The target is histidyl-tRNA synthetase from a Bacteroidota bacterium.

Target sequence: MKYTRIPSDELEKLEDEFVNFLVVNGITADDWVAIKENEPMNAAEIVDQFSDVVWESILRKTKYLNKIEDQSAYYFKCDLEKIFLIKIDKREEGAEQLSTSKEYHTIRELELFEMIQNGCTISEGEEFEKLNLA

Starting minibinder sequence: SMSFEEFKKAIEEAKKIEDPKERFYALIKAMKGFLPKTLEEVEEALKILEEVKEDAKKNFKGYKPLRFYLLANLYEDLEERGEYLEEKEKQ

Computed backbone of the complex, before any changes:
Amino acid sequence: MKYTRIPSDELEKLEDEFVNFLVVNGITADDWVAIKENEPMNAAEIVDQFSDVVWESILRKTKYLNKIEDQSAYYFKCDLEKIFLIKIDKREEGAEQLSTSKEYHTIRELELFEMIQNGCTISEGEEFEKLNLA
Amino acid sequence: SMSFEEFKKAIEEAKKIEDPKERFYALIKAMKGFLPKTLEEVEEALKILEEVKEDAKKNFKGYKPLRFYLLANLYEDLEERGEYLEEKEKQ
Repeated sequence: MKYTRIPSDELEKLEDEFVNFLVVNGITADDWVAIKENEPMNAAEIVDQFSDVVWESILRKTKYLNKIEDQSAYYFKCDLEKIFLIKIDKREEGAEQLSTSKEYHTIRELELFEMIQNGCTISEGEEFEKLNLA
Repeated sequence: SMSFEEFKKAIEEAKKIEDPKERFYALIKAMKGFLPKTLEEVEEALKILEEVKEDAKKNFKGYKPLRFYLLANLYEDLEERGEYLEEKEKQ
């Protein structure tokens, strides 16, 4: 697998999307029933492939990430070739703002996936854009 | 596909669901089942989708990447539908 397996109870909420995935791969509903009954390892692999397709879509649509810690907040803008960071550190008399950027060191989607696995959350960028205008 | 009146009724019924997870998925199902026929209907659907997003951010503690996925797909579908309807109105 390229990413982690989405939990089965969450994947169950994507019935329409999974049916479309099967159709695109030439697997009918009757085929799928037979695969589940007779080829459990192949069925698991098909679900793993679907999970990776869903993750790829999520990551390609991800434009911003946040990471909130006790004394610091990290706001990321995840552009095509660069990632921009605005960091807010709490201080005795106020917040200190630091801004920086870097290029991705690996594939963009894999780097974003690892950031999410390490505690980043997907955001709509309200905080980043508000701070960037200031 | 449901009518705009049926859509609004489905949304109001789904909002009554107390469980935030079940409420979110019921609202998503209603949004998926409605195809706007006018730009006004697209704008109303976008307004409702924003409300669904804000409710989910506040109250739904489930698997956040999937929540994002479902919302993002609906925003994209509505934006594409709006573009289509704008082009049809110019013809």

All structures and binding effects described here are computed, and none is measured.

Q: In the starting binder, Y25 hydrogen-bonds to target E10 and touches target K13, F68 rests against target I58, K61 and I122, and E76 forms a salt bridge with target K61. Could Y25R/F68L/E76Y boost predicted affinity?

A: No, it is predicted to reduce binding sharply. No reliable pose emerges. A smaller hydrophobic side chain, a lost salt bridge and a positive charge near target K13 could each contribute.

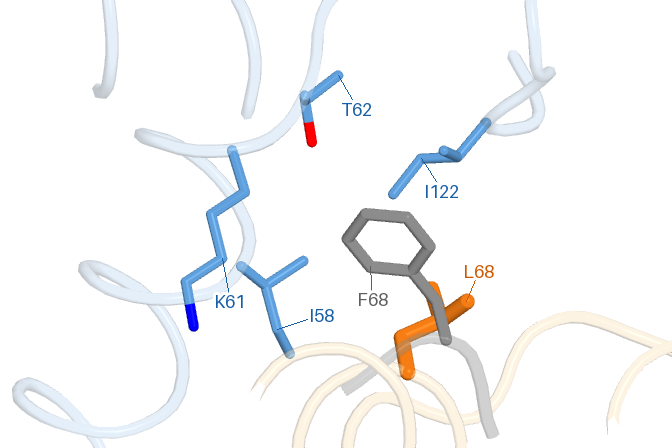
F68L is shown with the old side chain gray, the new one orange, and target I58, K61, T62 and I122 blue. Here and below, any dashes link polar atoms that lie close in one sampled model; the discussion ignores those that don't recur across predictions.

Q: Binder Y63 touches target P7 and E10, binder P65 sits against target W55, and binder N73 hydrogen-bonds to target K61. How does Y63P/P65L/N73D stack up against the starting design?

A: Far behind it in predicted binding, with no dependable placement on the target. Adding a proline to the loop while removing one from helix 4 may distort their junction, though the three effects cannot be separated.

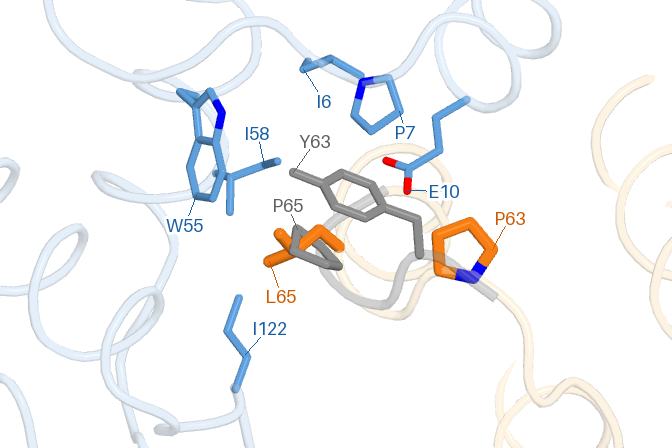
P65L and Y63P appear with target I6, P7, E10, W55, I58 and I122.

Q: Suppose L66K/F68L/E76N were introduced into binder helix 4, where L66 touches target E10 and L14, F68 meets target I58, K61 and I122, and E76 pairs with target K61. What would happen to binding?

A: It would be expected to weaken greatly. The new contacts are uncertain, but placing a charge beside target L14, shrinking the side chain at 68 and removing a salt bridge are all plausible costs.

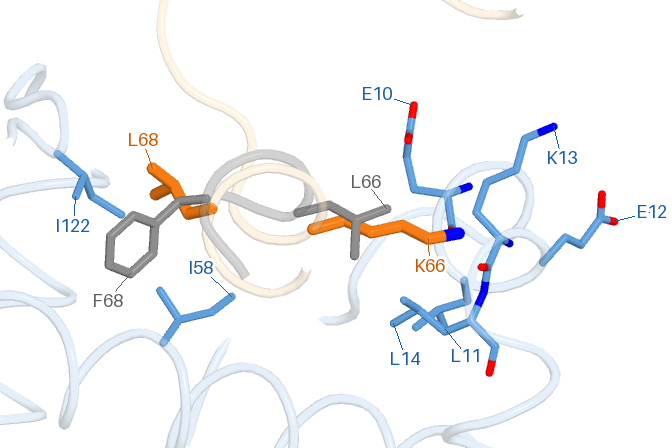
F68L and L66K are laid onto the earlier design's pose near target E10, K13, L14, I58 and I122.

Q: Binder P65, at the start of helix 4, lies against target W55. Determine whether predicted binding rises after P65V alone.

A: No, it falls steeply, and the model finds no convincing pose. Valine is also small and nonpolar, so the loss suggests that proline's ring shape or its restraint on the backbone matters here.

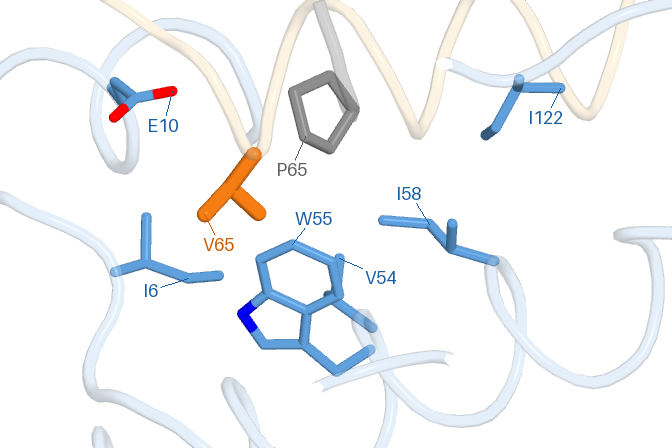
P65V is drawn with target I6, E10, V54, W55, I58 and I122.

Q: On binder helix 2, Y25 hydrogen-bonds to target E10 and leans on target K13. Could Y25L boost predicted affinity for the target?

A: No, it is expected to reduce binding by a wide margin. The mutant cannot be placed reliably. Leucine has neither tyrosine's hydroxyl nor its long, flat ring, and either loss could account for the result.

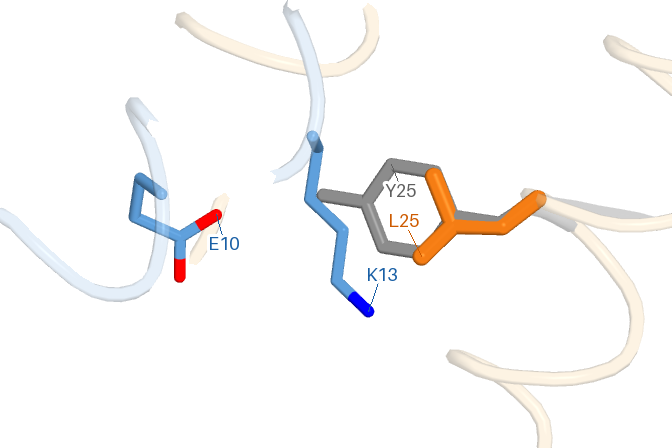
Y25L is overlaid on the earlier design's pose beside target E10 and K13.

Q: Binder E22 has no stable target contact, binder K53 forms a salt bridge with target E124, and binder N73 hydrogen-bonds to target K61. How does E22L/K53L/N73S compare with the current lead, still the starting design?

A: Behind it in predicted binding. L53 touches target E124 but cannot pair with its charge, while L22 and S73 make no lasting contact. Binder L70 also leaves target L14. The lost polar bonds may outweigh the gains, which include a salt bridge from binder K57 to target E124 and a backbone hydrogen bond from binder Y63 to target I122.

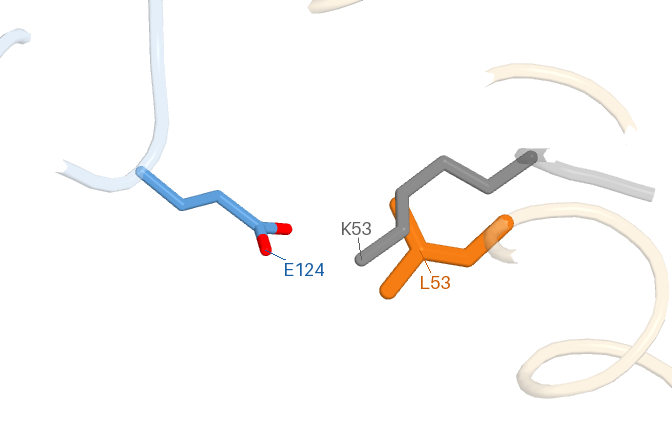
K53L is shown next to target E124.

Q: Suppose L70Q were introduced into binder helix 4, replacing a leucine that rests on target L14. What would happen to binding?

A: It would be expected to improve, and this mutant becomes the current lead. Q70 still touches target L14 and adds a hydrogen bond to the backbone of target K13. In the binder's loop, K61 and Y63 gain backbone hydrogen bonds with target T121 and I122, respectively. Binder K57 pairs with target E124, while binder N73 loses its bond to target K61. The benefit may come from this wider resettling as much as from the amide itself.

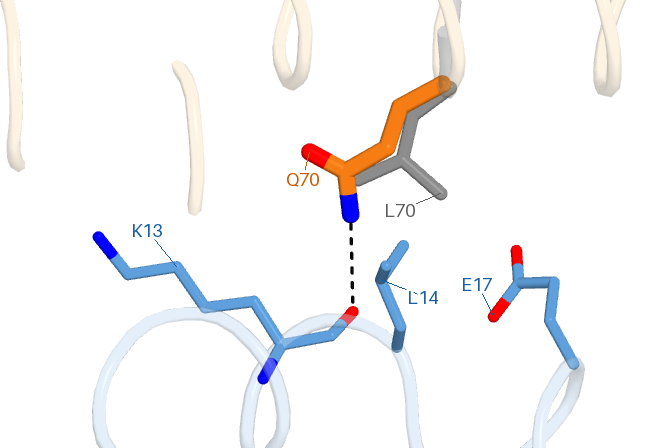
L70Q appears with target K13, L14 and E17.

Q: Binder Y63 now lies against target I122, bonded backbone to backbone. Binder Q70 engages target K13 and L14, and binder E76 pairs with target K61. Does predicted binding rise after Y63F/Q70E/E76M?

A: No, it falls a long way in the model, leaving no trustworthy pose. A charged glutamate cannot donate glutamine's hydrogen bond, and methionine cannot form a salt bridge. Either may matter, but this mutant isolates none of its substitutions.

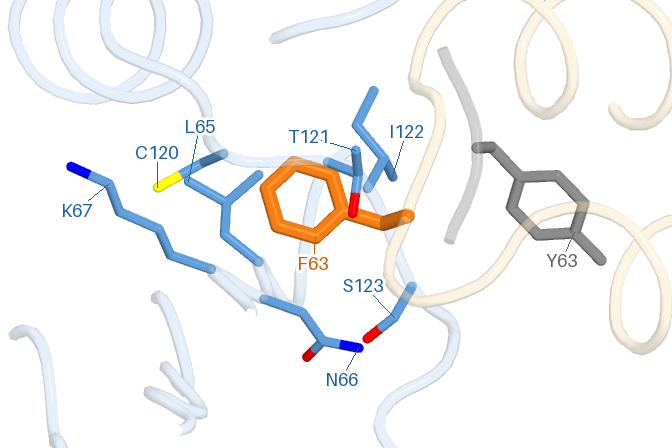
Y63F is laid onto the earlier design's pose near target N66, T121, I122 and S123.

Q: The ring of binder F68 sits among target I58, K61 and I122. Could F68H boost computed affinity?

A: No, it is predicted to reduce binding severely. Of those partners, H68 keeps only target I122, and the binder's loop loses its backbone bonds to target T121 and I122. Binder K21 and Y25 regain polar contacts around target D9 and E10, apparently too little to compensate. Histidine seems too small or too polar for this largely hydrophobic patch.

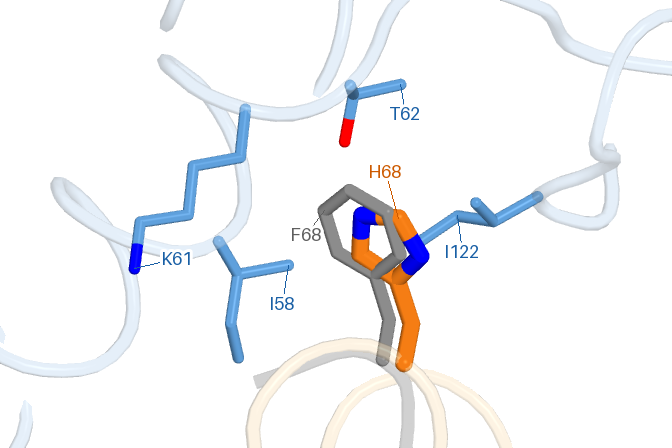
F68H is drawn with target I58, K61, T62 and I122.

Q: Binder L66 touches target E10, K13 and L14, while binder K29 and E83, on helices 2 and 4, have no regular target partners. How does K29R/L66F/E83K stack up against the current lead?

A: Ahead of it in predicted binding, so all three substitutions are carried forward. F66 reaches target I6, P7, E10, V54, W55 and I58, whereas R29 and K83 form no stable contacts. A larger ring filling a mostly hydrophobic pocket is the likeliest explanation, although L66F is not tested alone.

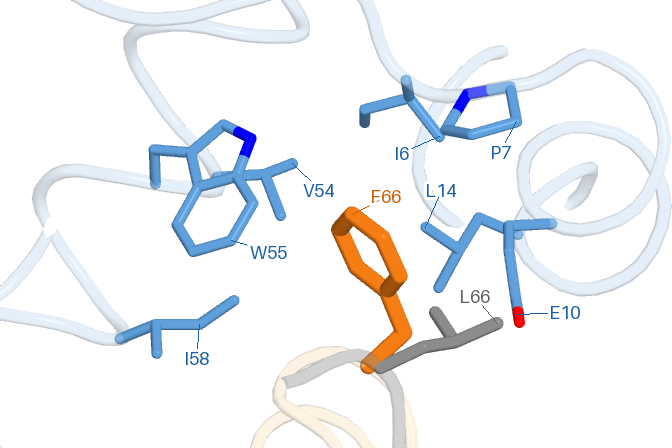
L66F is shown among target I6, P7, E10, L14, V54, W55 and I58.

Q: Suppose K53R were introduced into binder helix 3, where the lysine lies along target E124 and pairs with its charge. What would happen to binding?

A: Little change at all is predicted, and K53 stays. Arginine preserves the salt bridge, which suggests that either positive side chain serves. Added contacts from binder K32 to target D16 and from binder Y63 to target E124 bring no clear benefit.

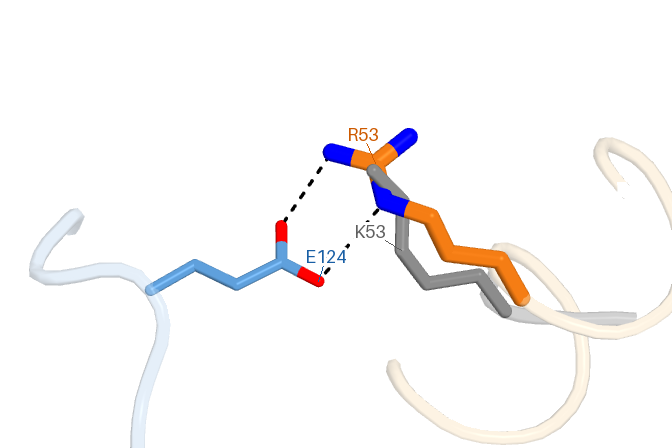
K53R appears beside target E124.

Q: Binder Y25 touches target K13, binder F68 meets target I58, K61 and I122, and binder Y69 covers target L14, V54, S57 and I58. Determine whether predicted binding rises after Y25F/F68E/Y69I.

A: No, it drops sharply, and the modelled complex is too uncertain to show contacts. A charge at 68 probably suits the two target isoleucines poorly, in line with F68H, and losing the broad ring at 69 may add to the cost.

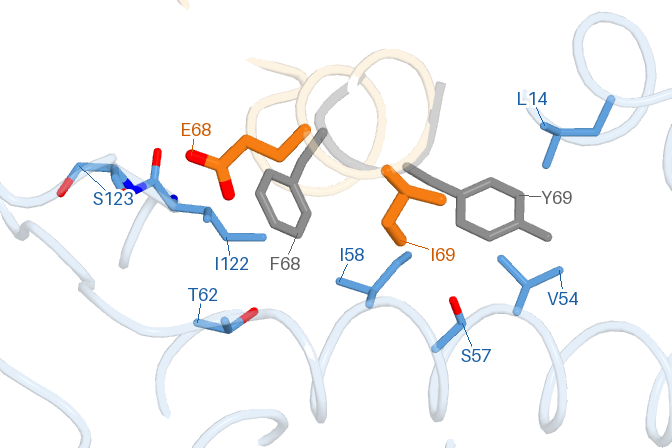
Y69I and F68E are overlaid on the earlier design's pose with target L14, V54, S57, I58 and I122.

Q: Binder P65 now touches target W55, I58 and I116, binder F66 occupies the pocket around target I6, V54 and W55, and binder F68 lies on target I58, K61 and I122. Could P65T/F66I/F68I boost modelled affinity?

A: No, it is expected to reduce binding drastically. No credible pose is found. The proline and two aromatic rings give way to beta-branched side chains, which may both fit the surface less well and destabilize helix 4.

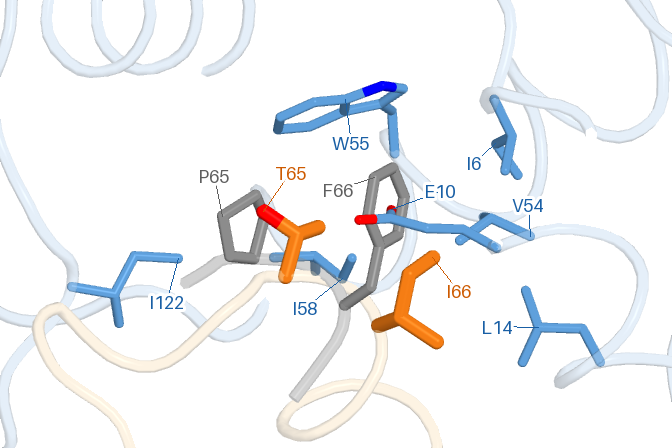
F66I and P65T are drawn with target I6, E10, L14, V54, W55, I58 and I122.

Q: Binder Y63 touches target I122 and shares a backbone hydrogen bond with it. Binder D55, on helix 3, and K64, in the loop, have no lasting target contacts. How does D55E/Y63F/K64L fare against the current lead?

A: Ahead of it in predicted binding, and it takes over as the current lead. F63 keeps both interactions with target I122 and also touches target E124, so the hydroxyl appears dispensable. E55 and L64 find no stable partners. Binder K21 regains a salt bridge with target D9, but binder R29 and E54 approach like charges at target K13 and E124, respectively. These mixed changes do not single out a cause.

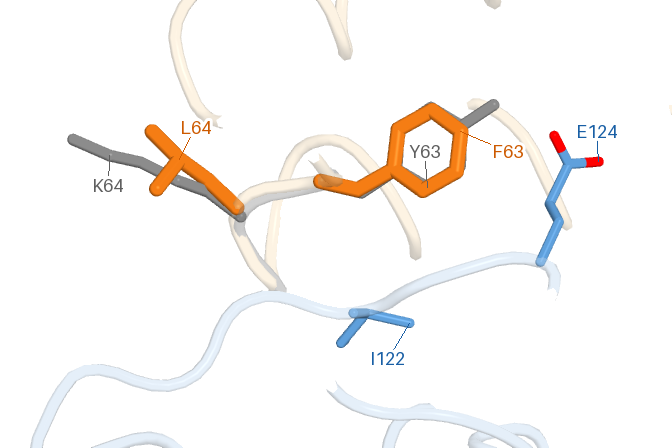
Y63F and K64L are shown with target I122 and E124.

Q: Binder K21, K53 and E76 form salt bridges with target D9, E124 and K61, respectively. Suppose K21Q/K53I/E76V were introduced. What would happen to binding?

A: It would be expected to weaken. Q21 only grazes target K13, I53 scarcely reaches target E124, and V76 has no consistent contact. Losing the salt bridges together plausibly outweighs a renewed contact between binder Q70 and target L14 and the separation of binder R29 from target K13.

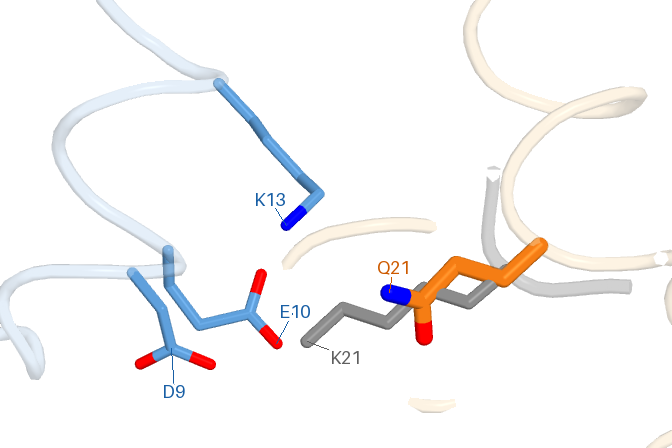
K21Q appears with target D9, E10 and K13.

Q: On binder helix 2, K21 pairs with target D9. Does predicted binding rise after K21Y alone?

A: No, it stays about flat in the model, and K21 is kept. The tyrosine gives up the salt bridge and settles against target K13. Either the new contact offsets the loss, or that bridge contributes little.

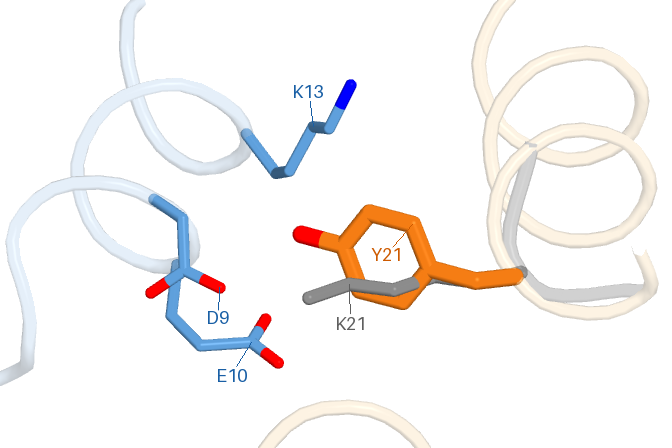
K21Y is drawn beside target D9, E10 and K13.

Q: Binder F66 contacts target I6, P7, E10, V54, W55 and I58, binder Y69 spans target L14, V54, S57 and I58, and binder E76 pairs with target K61. Could F66Y/Y69I/E76F boost computed affinity?

A: No, it is predicted to reduce binding greatly, and the pose is unresolved. Possible causes include a hydroxyl forced into a mostly nonpolar pocket, reduced coverage at 69 and the missing salt bridge.

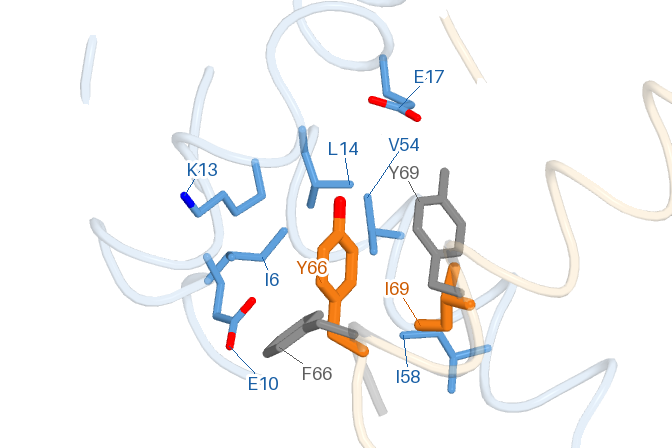
F66Y and Y69I are laid onto the earlier design's pose near target I6, E10, L14, V54 and I58.

Q: Binder Q70 hydrogen-bonds to the backbone of target K13. How does Q70L, which restores the starting residue, stack up against the current lead?

A: Roughly level in predicted binding, so Q70 remains. L70 trades the hydrogen bond for contact with target L14. Among other shifts, binder K32 gains a salt bridge with target D16 while binder K21 loses its bridge to target D9. Glutamine's earlier advantage therefore seems to depend on the rest of the binder.

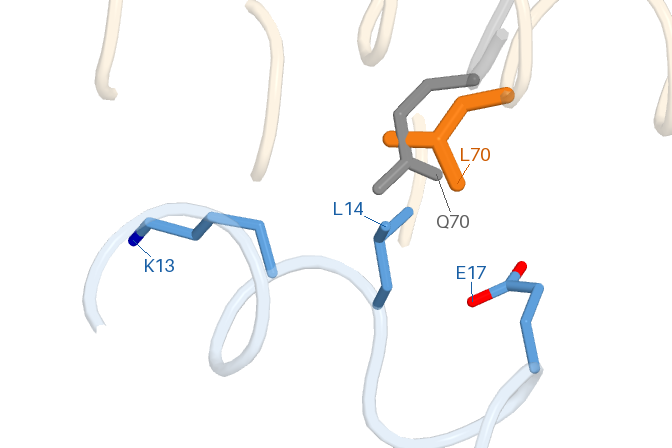
Q70L is shown with target K13, L14 and E17.

The best design overall carries K29R/D55E/Y63F/K64L/L66F/L70Q/E83K. It is predicted to bind far better than the starting design, with a confidently modelled interface.

Final sequence: SMSFEEFKKAIEEAKKIEDPKERFYALIRAMKGFLPKTLEEVEEALKILEEVKEEAKKNFKGFLPFRFYQLANLYEDLEERGKYLEEKEKQ

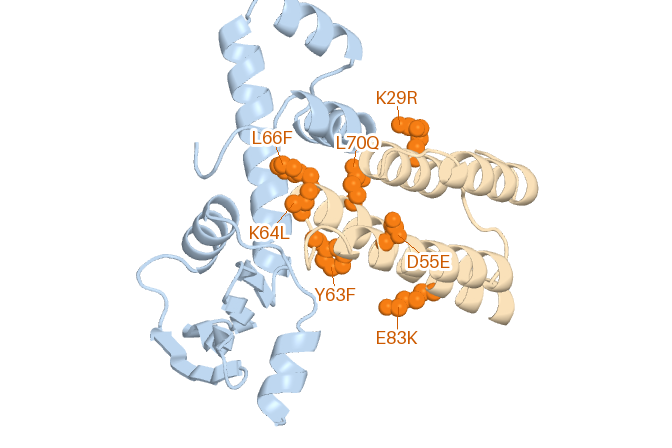
The whole final complex shows the target in pale blue and the binder in pale orange, with side chains that differ from the start as orange spheres.

Against this target, the predictions favor a ring-rich face on binder helix 4: proline at 65 against target W55, phenylalanine at 66 in the pocket around target I6, V54 and W55, and phenylalanine at 68 against target I58 and I122. Tyrosine at 69 completes that face over target L14 and V54, although it is only ever replaced alongside other residues. On helix 2, they favor tyrosine at 25, reaching target E10 and K13.

Around this core, the favored binder has an aromatic residue at 63, in a loop that makes backbone hydrogen bonds with target T121 and I122. It sets positive side chains at 53 and 57 against target E124 and E126, lysine at 32 against target E17, and glutamate at 76 against target K61. In the later designs, position 53 accepts lysine or arginine, 21 lysine or tyrosine, and 70 glutamine or leucine.

The clearest predicted penalties, each shown by a single substitution, come from valine at 65, leucine at 25 and histidine at 68. The combined mutants also argue, less directly, against putting charged or beta-branched residues on the hydrophobic face and against removing several salt bridges at once.